# Fitting a minibinder to MgrA

The surface to be covered on MgrA, an HTH-type transcriptional regulator from an unclassified Cetobacterium, spans parts of two helices, neighboring strands and their loops.

Target sequence: MNENLAFLVSKLSRYQKKYLNTCLKNTDLEDSQAIVLLKIKEYKSLTPKELFEMRIVEKSSITKILKKLEELEYIKKVYSNNDGRSYSVVVTKKGFEMCSFIEKILLELNLLYKKLASNTFFDDLTKILNEVYDEYI

Starting binder, 69 residues: MELSSEEEERRKELEAQLKKALEIYDALEAIRQKFLESGSSDDPGFLDRIIDRYEQAVDRIAQLKQLLQ

Structure prediction before any mutation:
Amino acid sequence: MNENLAFLVSKLSRYQKKYLNTCLKNTDLEDSQAIVLLKIKEYKSLTPKELFEMRIVEKSSITKILKKLEELEYIKKVYSNNDGRSYSVVVTKKGFEMCSFIEKILLELNLLYKKLASNTFFDDLTKILNEVYDEYI
Amino acid sequence: MELSSEEEERRKELEAQLKKALEIYDALEAIRQKFLESGSSDDPGFLDRIIDRYEQAVDRIAQLKQLLQ
């Protein structure tokens, strides 16, 4: 039975979003906010421009997500001494504790994916994502 | 006014400090990832002690990146 790959990708994305939000239900975060928080941790510090250039969320969402994460004290701004208005965001101690919780959720989800899919699947998915960006974005 | 020699020395020192701070962060992250993968609860305070050092490291990295821009 040949099912449309684009529909399968859409379904997997929706199921993952539901799974993550269910795991986050007793927290003050949604899946997109959790993902942005982890990206800030991964890169140690990021400007809003650098975060937008990663294309993991819409530009219009970046400012709202950063504001929410700062209000929750998961991130803080680090201002430039030279520019007074330029800043990077970094993860706070509270944010890092939340990152550890989110990373455990993702570890369990990735173990399930690796149990169900071959290593070839992960390499191919990565290749598709990189090529779609270069061809169409 | 040409103070490029002093500016070059300061930039070189800041770059060395950034490299060291990044190495510390990466070492802490590797340790933390091994702890999370093991699923161990033998030392419940371990993550808290590592997280304190993370916060110090990311503050330093962000400051150094800003000074080098």
């Amino acid at each position: 039975m040949n099912e449309n790959l684009a529909f399968l990708v859409s379904k997997l994305s929706r199921y993952q979003k539901k799974y993550l939000n269910t795991c986050l239900k007793n927290t003050d975060l949604e899946d997109s906010q959790a993902i942005v928080l982890l990206k800030i941790k991964e890169y140690k510090s990021l400007t809003p421009k650098e975060l937008f250039e990663m294309r993991i969320v819409e530009k219009s969402s970046i400012t709202k997500i950063l504001k929410k994460l700062e209000e929750l004290e998961y991130i803080k701004k680090v201002y430039s001494n030279n520019d007074g208005r330029s800043y990077s965001v970094v993860v706070t101690k509270k944010g890092f504790e939340m990152c550890s919780f989110i990373e455990k959720i993702l570890l369990e989800l990735n173990l399930l994916y690796k149990k169900l899919a071959s290593n070839t699947f992960f390499d191919d998915l990565t290749k598709i994502l990189n090529e779609v960006y270069d061809e169409y974005i | 006014m040409e103070l490029s020699s002093e500016e070059e020395e300061r930039r070189k020192e800041l770059e060395a400090q950034l490299k060291k701070a990044l190495e510390i962060y990466d070492a802490l992250e590797a340790i933390r990832q091994k702890f999370l993968e093991s699923g161990s609860s033998d030392d419940p305070g371990f993550l808290d002690r590592i997280i304190d050092r993370y916060e110090q490291a990311v503050d330093r990295i962000a400051q150094l990146k800003q000074l080098l821009q």

All structures and effects on binding are computed estimates, untested by experiment. Each trial alters the incumbent, the best design so far, and its replacements carry forward only if it becomes the new incumbent. Replaced residues belong to the binder, and the residues they contact belong to the target.

## The binder's helical faces

Trial 1. The starting binder has no reliable pose, so its contacts are unknown. Gain, loss or no change from valine 58 to threonine, in its second helix?

Prediction: No real change. The added hydroxyl leaves the pose unresolved.

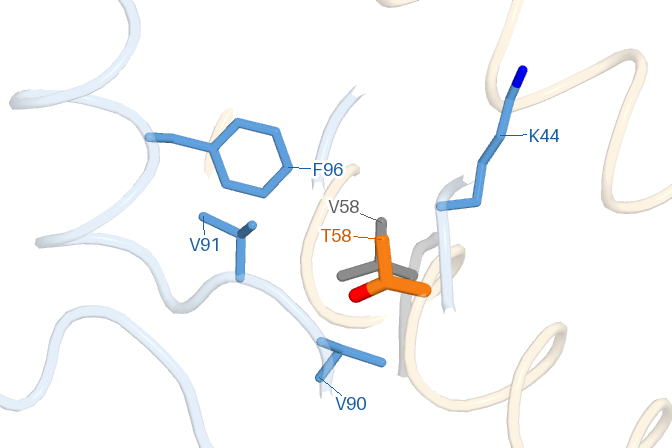
Valine 58 to threonine, with the old side chain gray, the new one orange, and target Lys44, Val90 and Phe96 blue. In every panel, a dashed line is a polar contact in that particular model; the discussion ignores those that don't recur across predictions.

Trial 2. Does binding improve with tyrosine 25 to histidine and aspartate 26 to asparagine in the first helix, plus tyrosine 54 to phenylalanine in the second?

Prediction: No, it declines. There are no dependable contacts to explain why.

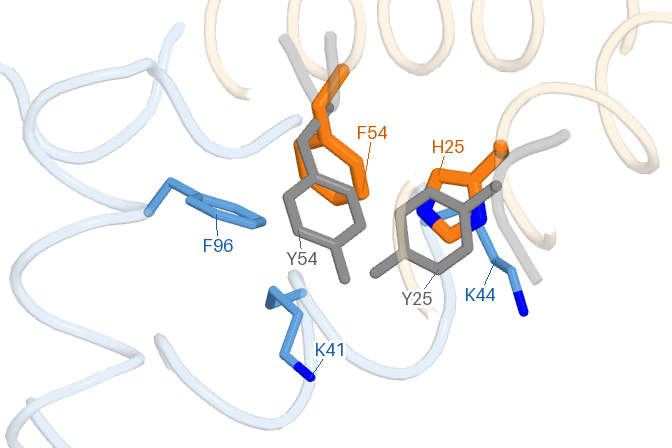
Tyrosine 25 to histidine and tyrosine 54 to phenylalanine, with target Lys41, Lys44 and Phe96.

Trial 3. Is binding better after leucine 67 to glutamine, late in the second helix?

Prediction: Not better; about unchanged. With this polar side chain, the binder still lacks a clear position.

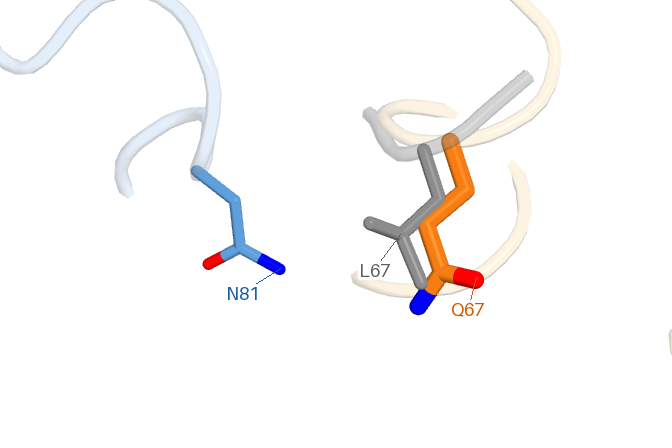
Leucine 67 to glutamine, with target Asn81.

Trial 4. Does aspartate 52 to glutamate, in the second helix, make a stronger or weaker binder?

Prediction: Neither; it is about on par. The longer acid does not settle the pose.

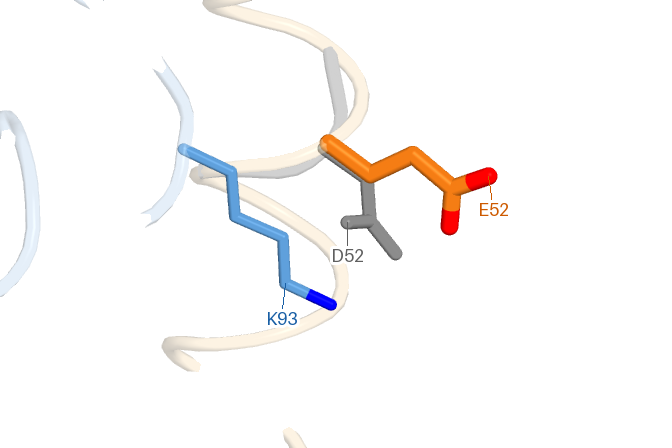
Aspartate 52 to glutamate, with target Lys93.

Trial 5. How would leucine 36 to aspartate in the first helix, with glutamate 55 to aspartate and valine 58 to isoleucine in the second, change engagement?

Prediction: Engagement weakens. The pose remains uncertain, and so does the cause.

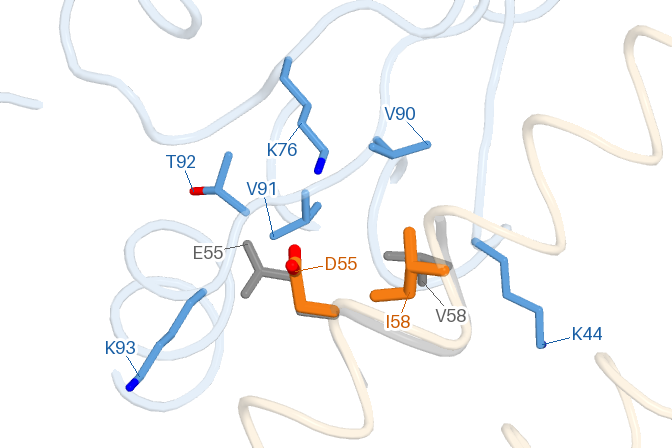
Valine 58 to isoleucine and glutamate 55 to aspartate, with target Lys44, Lys76, Val90 and Lys93.

Trial 6. Good or bad for binding: tyrosine 54 to arginine, glutamate 55 to phenylalanine and glutamine 63 to glutamate, all in the second helix?

Prediction: Bad, with no trustworthy pose to interpret. The starting design remains the incumbent.

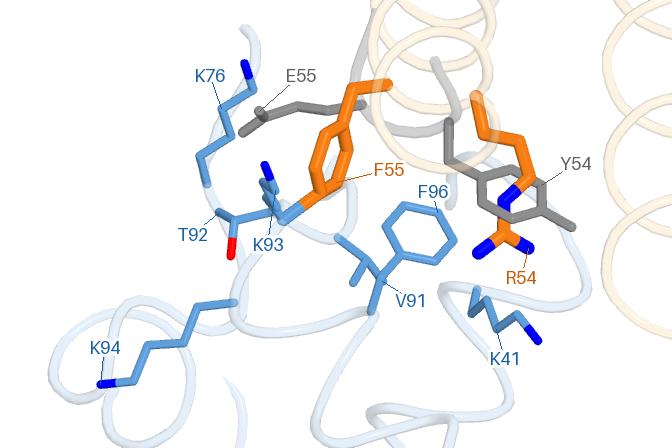
Glutamate 55 to phenylalanine and tyrosine 54 to arginine, with target Lys76, Lys93 and Phe96.

## The second helix and its tip

Trial 7. Gain, loss or no change from glutamine 66 to leucine, at a position near the helix's end with no established contacts?

Prediction: Gain, making this the incumbent. The binder now has a defined pose, with Leu66 against Ser80 and Tyr87. A nonpolar side chain probably helps seat this end of the helix beside the target's strands.

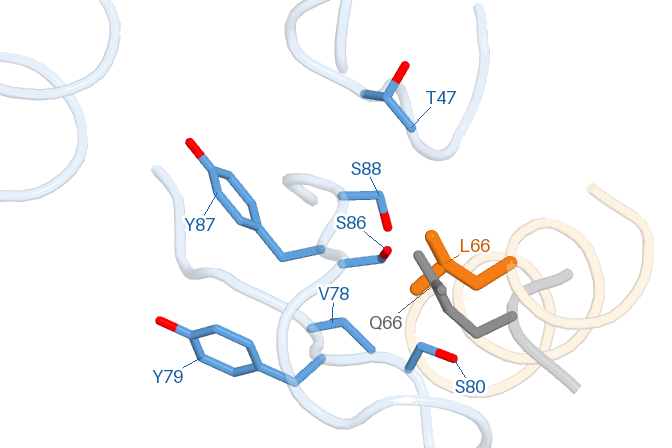
Glutamine 66 to leucine, with target Val78, Ser80 and Tyr87.

Trial 8. Binder Tyr54 rests on Phe96, and the terminal Gln69 grazes Thr47. Does binding improve with tyrosine 54 to methionine and glutamine 69 to leucine?

Prediction: Yes, greatly, and both carry forward. Met54 stays on Phe96, while Leu69 has no lasting contact. Binder Tyr25 now meets Phe96 and Gln33 hydrogen-bonds to Glu103, although binder Glu29 also approaches that like charge. Binder Arg32 leaves Phe96, and Gln63 leaves Ser80. Flexible methionine may let both helices fit better around the target's ring, but neither replacement is tested alone.

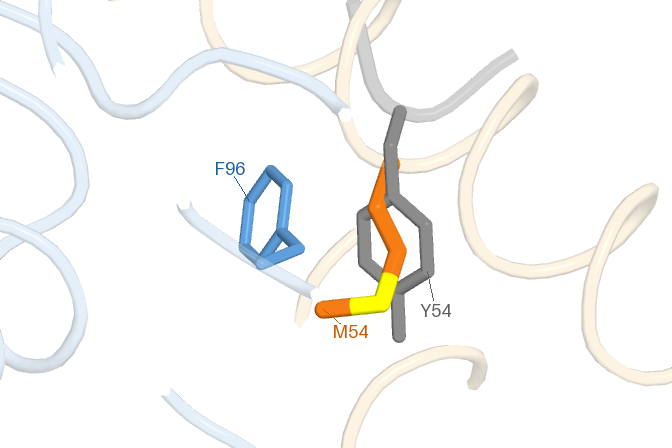
Tyrosine 54 to methionine, with target Phe96.

## Around target Lys44 and Glu103

Trial 9. Binder Gln33 hydrogen-bonds to Glu103, and Lys65 to the backbone of Tyr43 and Ser45. Is binding better after glutamine 33 to serine and lysine 65 to glutamate?

Prediction: No, it is far worse. Ser33 only brushes Lys76 and Val78, and Glu65 lies near the similarly charged Glu97. Such different partners suggest that the binder has shifted, perhaps because glutamate cannot donate lysine's hydrogen bonds and serine lacks glutamine's reach.

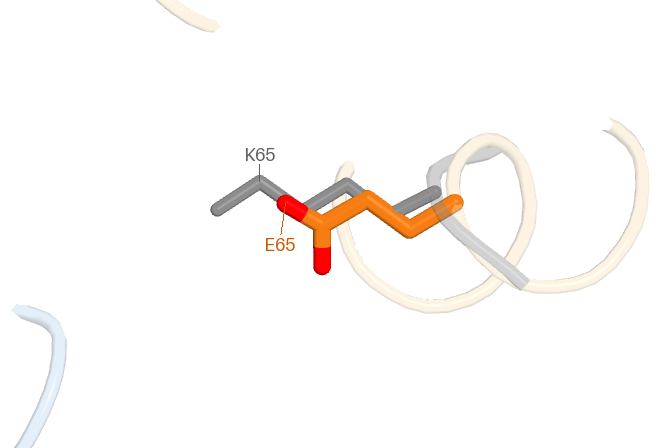
Lysine 65 to glutamate, with the old binder laid onto the new pose and no target residue near enough to draw.

Trial 10. In the second helix, Ile61 lies against Lys44. Does isoleucine 61 to leucine make a stronger or weaker binder?

Prediction: Weaker. Leu61 still meets Lys44, but binder Lys65 loses its hydrogen bond to the Tyr43 backbone and gains one to Ser45. Moving the side chain's branch point may disturb the fit along this target loop.

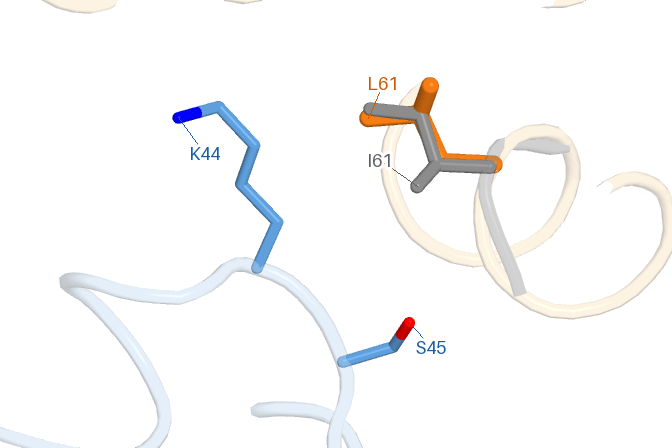
Isoleucine 61 to leucine, with target Lys44 and Ser45.

Trial 11. In the first helix, Glu29 forms a salt bridge with Lys41 while lying near Glu103. Leu36 rests on Ser100, Glu103 and Lys104, and Glu37 grazes Leu107. How would glutamate 29 to isoleucine, leucine 36 to glutamate and glutamate 37 to tryptophan change engagement?

Prediction: Engagement weakens. None of the new residues holds a contact. Binder Tyr25 loses a hydrogen bond to the Lys41 backbone, and Arg32 parts from both Lys41 and its salt-bridge partner Glu103. The first helix seems to loosen as charge pairing and packing disappear together.

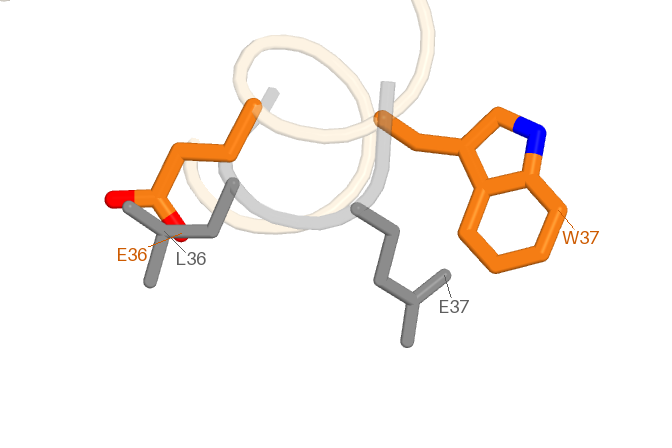
Leucine 36 to glutamate and glutamate 37 to tryptophan, with the old binder laid onto the new pose and no target residue near enough to draw.

## Target Lys93 and the surrounding surface

Trial 12. Binder Asp52 and Asp59 form salt bridges with Lys93 and Lys76, respectively. Glu55 lies against Thr92 and Lys93, hydrogen-bonding to the latter's backbone. Good or bad for binding: aspartate 52 to serine, glutamate 55 to glycine and aspartate 59 to asparagine?

Prediction: Bad. Ser52 merely skims Lys93, Gly55 skims Phe96, and Asn59 hydrogen-bonds to Lys76. Removing three acids probably reduces attraction to these lysines, and glycine may also destabilize the helix.

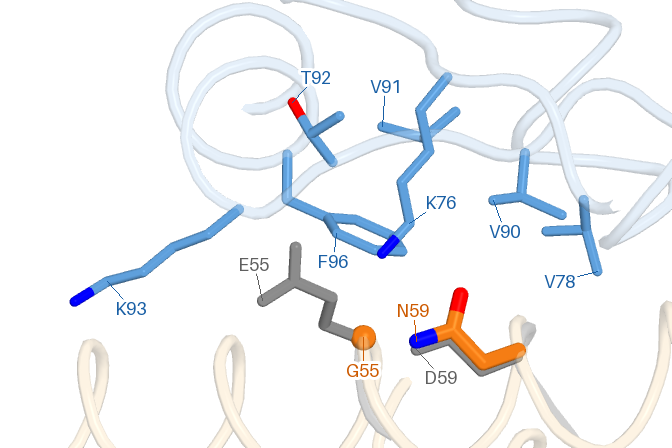
Glutamate 55 to glycine and aspartate 59 to asparagine, with target Lys76, Thr92, Lys93 and Phe96.

Trial 13. Binder Arg32 hydrogen-bonds to Ser100 and pairs with Glu103, but sits near the positive Lys41. Ile51 touches Lys93 and Phe96, and Asp59 pairs with Lys76. Gain, loss or no change from arginine 32 to tyrosine, isoleucine 51 to leucine and aspartate 59 to valine?

Prediction: Gain, and all three join the incumbent. Tyr32 keeps the Ser100 bond, Leu51 adds Glu97 to its contacts, and Val59 settles on Val78. Binder Glu55 now leans on Lys76. Broader packing and less repulsion from Lys41 may outweigh the losses, which include both salt bridges, the hydrogen bonds of binder Tyr25 and Gln33, and Leu36's contact with Ser100. No single replacement can take the credit.

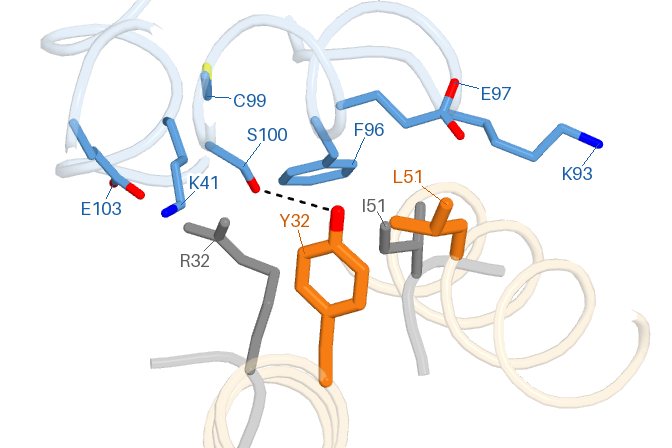
Arginine 32 to tyrosine and isoleucine 51 to leucine, with target Lys41, Lys93, Phe96, Glu97 and Ser100.

Trial 14. Ser41, in the binder's loop, has no regular partner, while Asp48, in the second helix, lies against Lys93 in a salt bridge. Does binding improve with serine 41 to arginine and aspartate 48 to serine?

Prediction: No, it declines. Arg41 finds no partner, and Ser48 makes only a hydrogen bond to Lys93. The lost charge pair is a plausible cause.

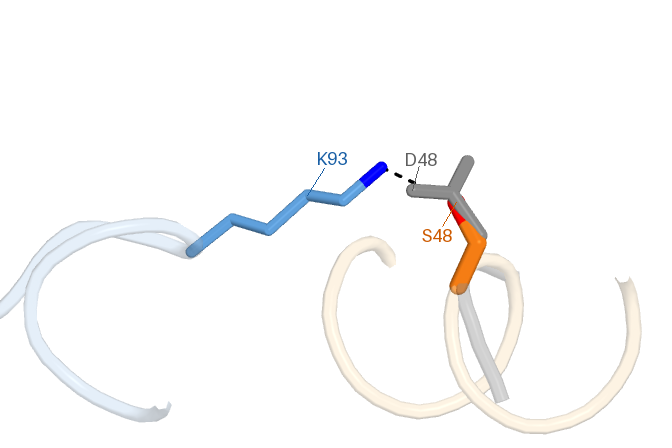
Aspartate 48 to serine, with target Lys93.

Trial 15. The incumbent's Asp48 pairs with Lys93, and its Lys65 bonds to the backbone of Tyr43 and Ser45. Is binding better after aspartate 48 to serine and lysine 65 to arginine?

Prediction: Not better; about unchanged. Ser48 again trades the salt bridge for a hydrogen bond. Arg65 preserves the backbone bonds and adds a bond to Ser45, possibly offsetting that trade.

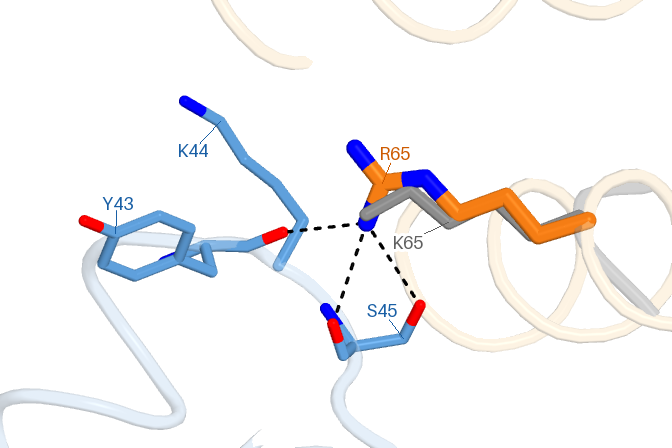
Lysine 65 to arginine, with target Tyr43, Lys44 and Ser45.

Trial 16. Glu23, in the first helix, makes no lasting contact, while Lys65 holds the same target backbone. Do glutamate 23 to alanine and lysine 65 to arginine make a stronger or weaker binder?

Prediction: Neither; it is about on par. Ala23 stays unengaged, and Arg65 again adds its Ser45 bond, which appears to bring little by itself.

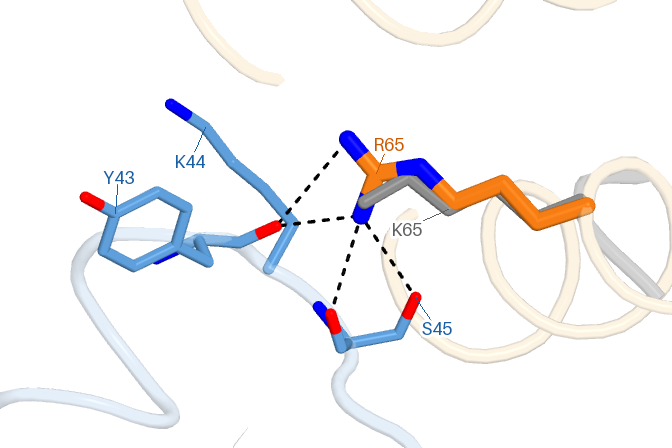
Lysine 65 to arginine, beside target Tyr43, Lys44 and Ser45.

Trial 17. Unlike Lys65, binder Ser40 in the loop and Ile50 in the second helix have no consistent partners. How would serine 40 to lysine, isoleucine 50 to valine and lysine 65 to arginine change engagement?

Prediction: Engagement is essentially unchanged. Lys40 and Val50 gain no contacts, and Arg65 repeats its bonds. Either positive hydrogen-bond donor seems to suit position 65.

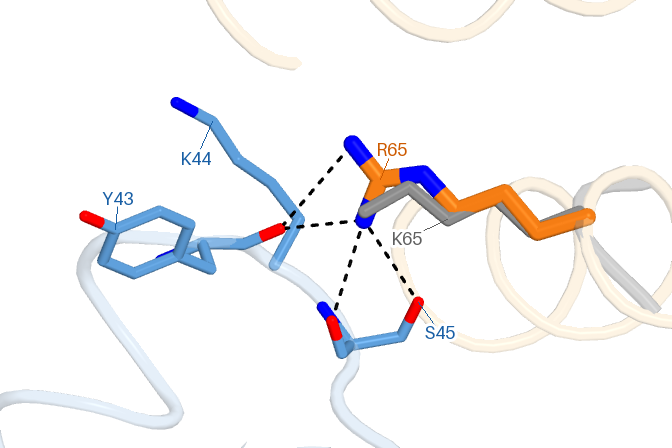
Lysine 65 to arginine, shown with target Tyr43, Lys44 and Ser45.

Trial 18. Lys20, in the first helix, has no stable contact, while Asp48 pairs with Lys93. Good or bad for binding: lysine 20 to arginine and aspartate 48 to serine?

Prediction: Bad. Arg20 remains unengaged, and Ser48 hydrogen-bonds to Lys93. Both Ser48 variants without Arg65 fall behind, suggesting that the acid is useful, although its removal is never tested alone.

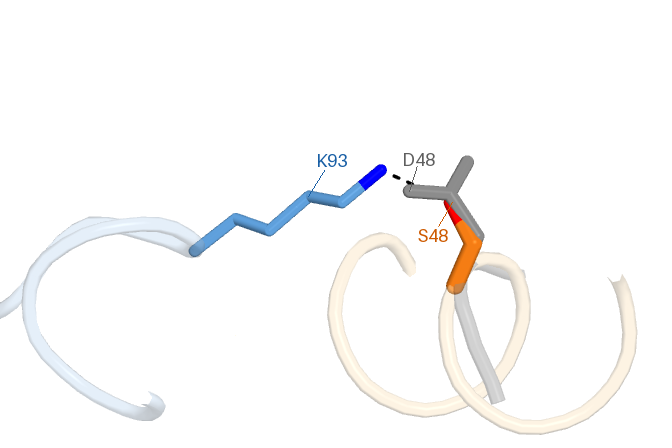
Aspartate 48 to serine, beside target Lys93.

## The whole interface

The design from trial 13 is the overall best, with a confidently modeled interface and far better predicted binding than the start. It carries the new residues Tyr32, Leu51, Met54, Val59, Leu66 and Leu69.

Final sequence: MELSSEEEERRKELEAQLKKALEIYDALEAIYQKFLESGSSDDPGFLDRILDRMEQAVVRIAQLKLLLL

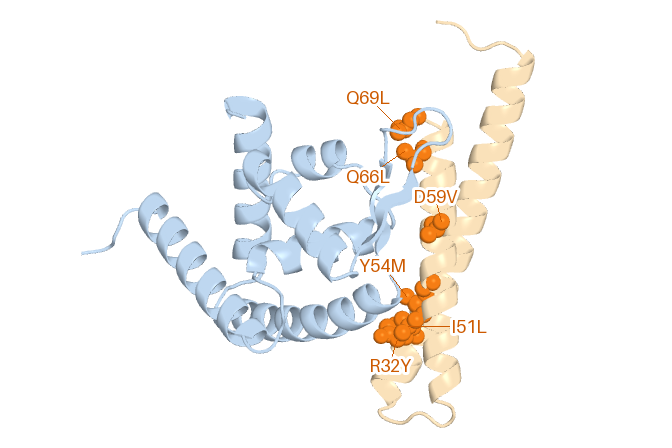
The final complex, with the target pale blue, the binder pale orange and side chains that differ from the start as orange spheres.

The predictions favor a largely nonpolar binder face: Tyr25, Leu51, Met54 and Val58 around target Phe96; Val59, Ala62 and Leu66 over target Val78; and Leu22 and Ile61 along target Lys44. Single replacements directly support leucine over glutamine at 66 and isoleucine over leucine at 61.

Around that face, they favor acids at binder positions 48, 52 and 55 for target Lys93 and Lys76, glutamate at 29 for Lys41, and tyrosine at 32 to hydrogen-bond with Ser100. Position 65 suits lysine or arginine, bonding to the backbone of target Tyr43 and Ser45.

On the less direct evidence of combined replacements, the predictions argue against stripping the acids that face target Lys93, reversing the charge at binder position 65, or giving up the first helix's contacts at 29 and 36.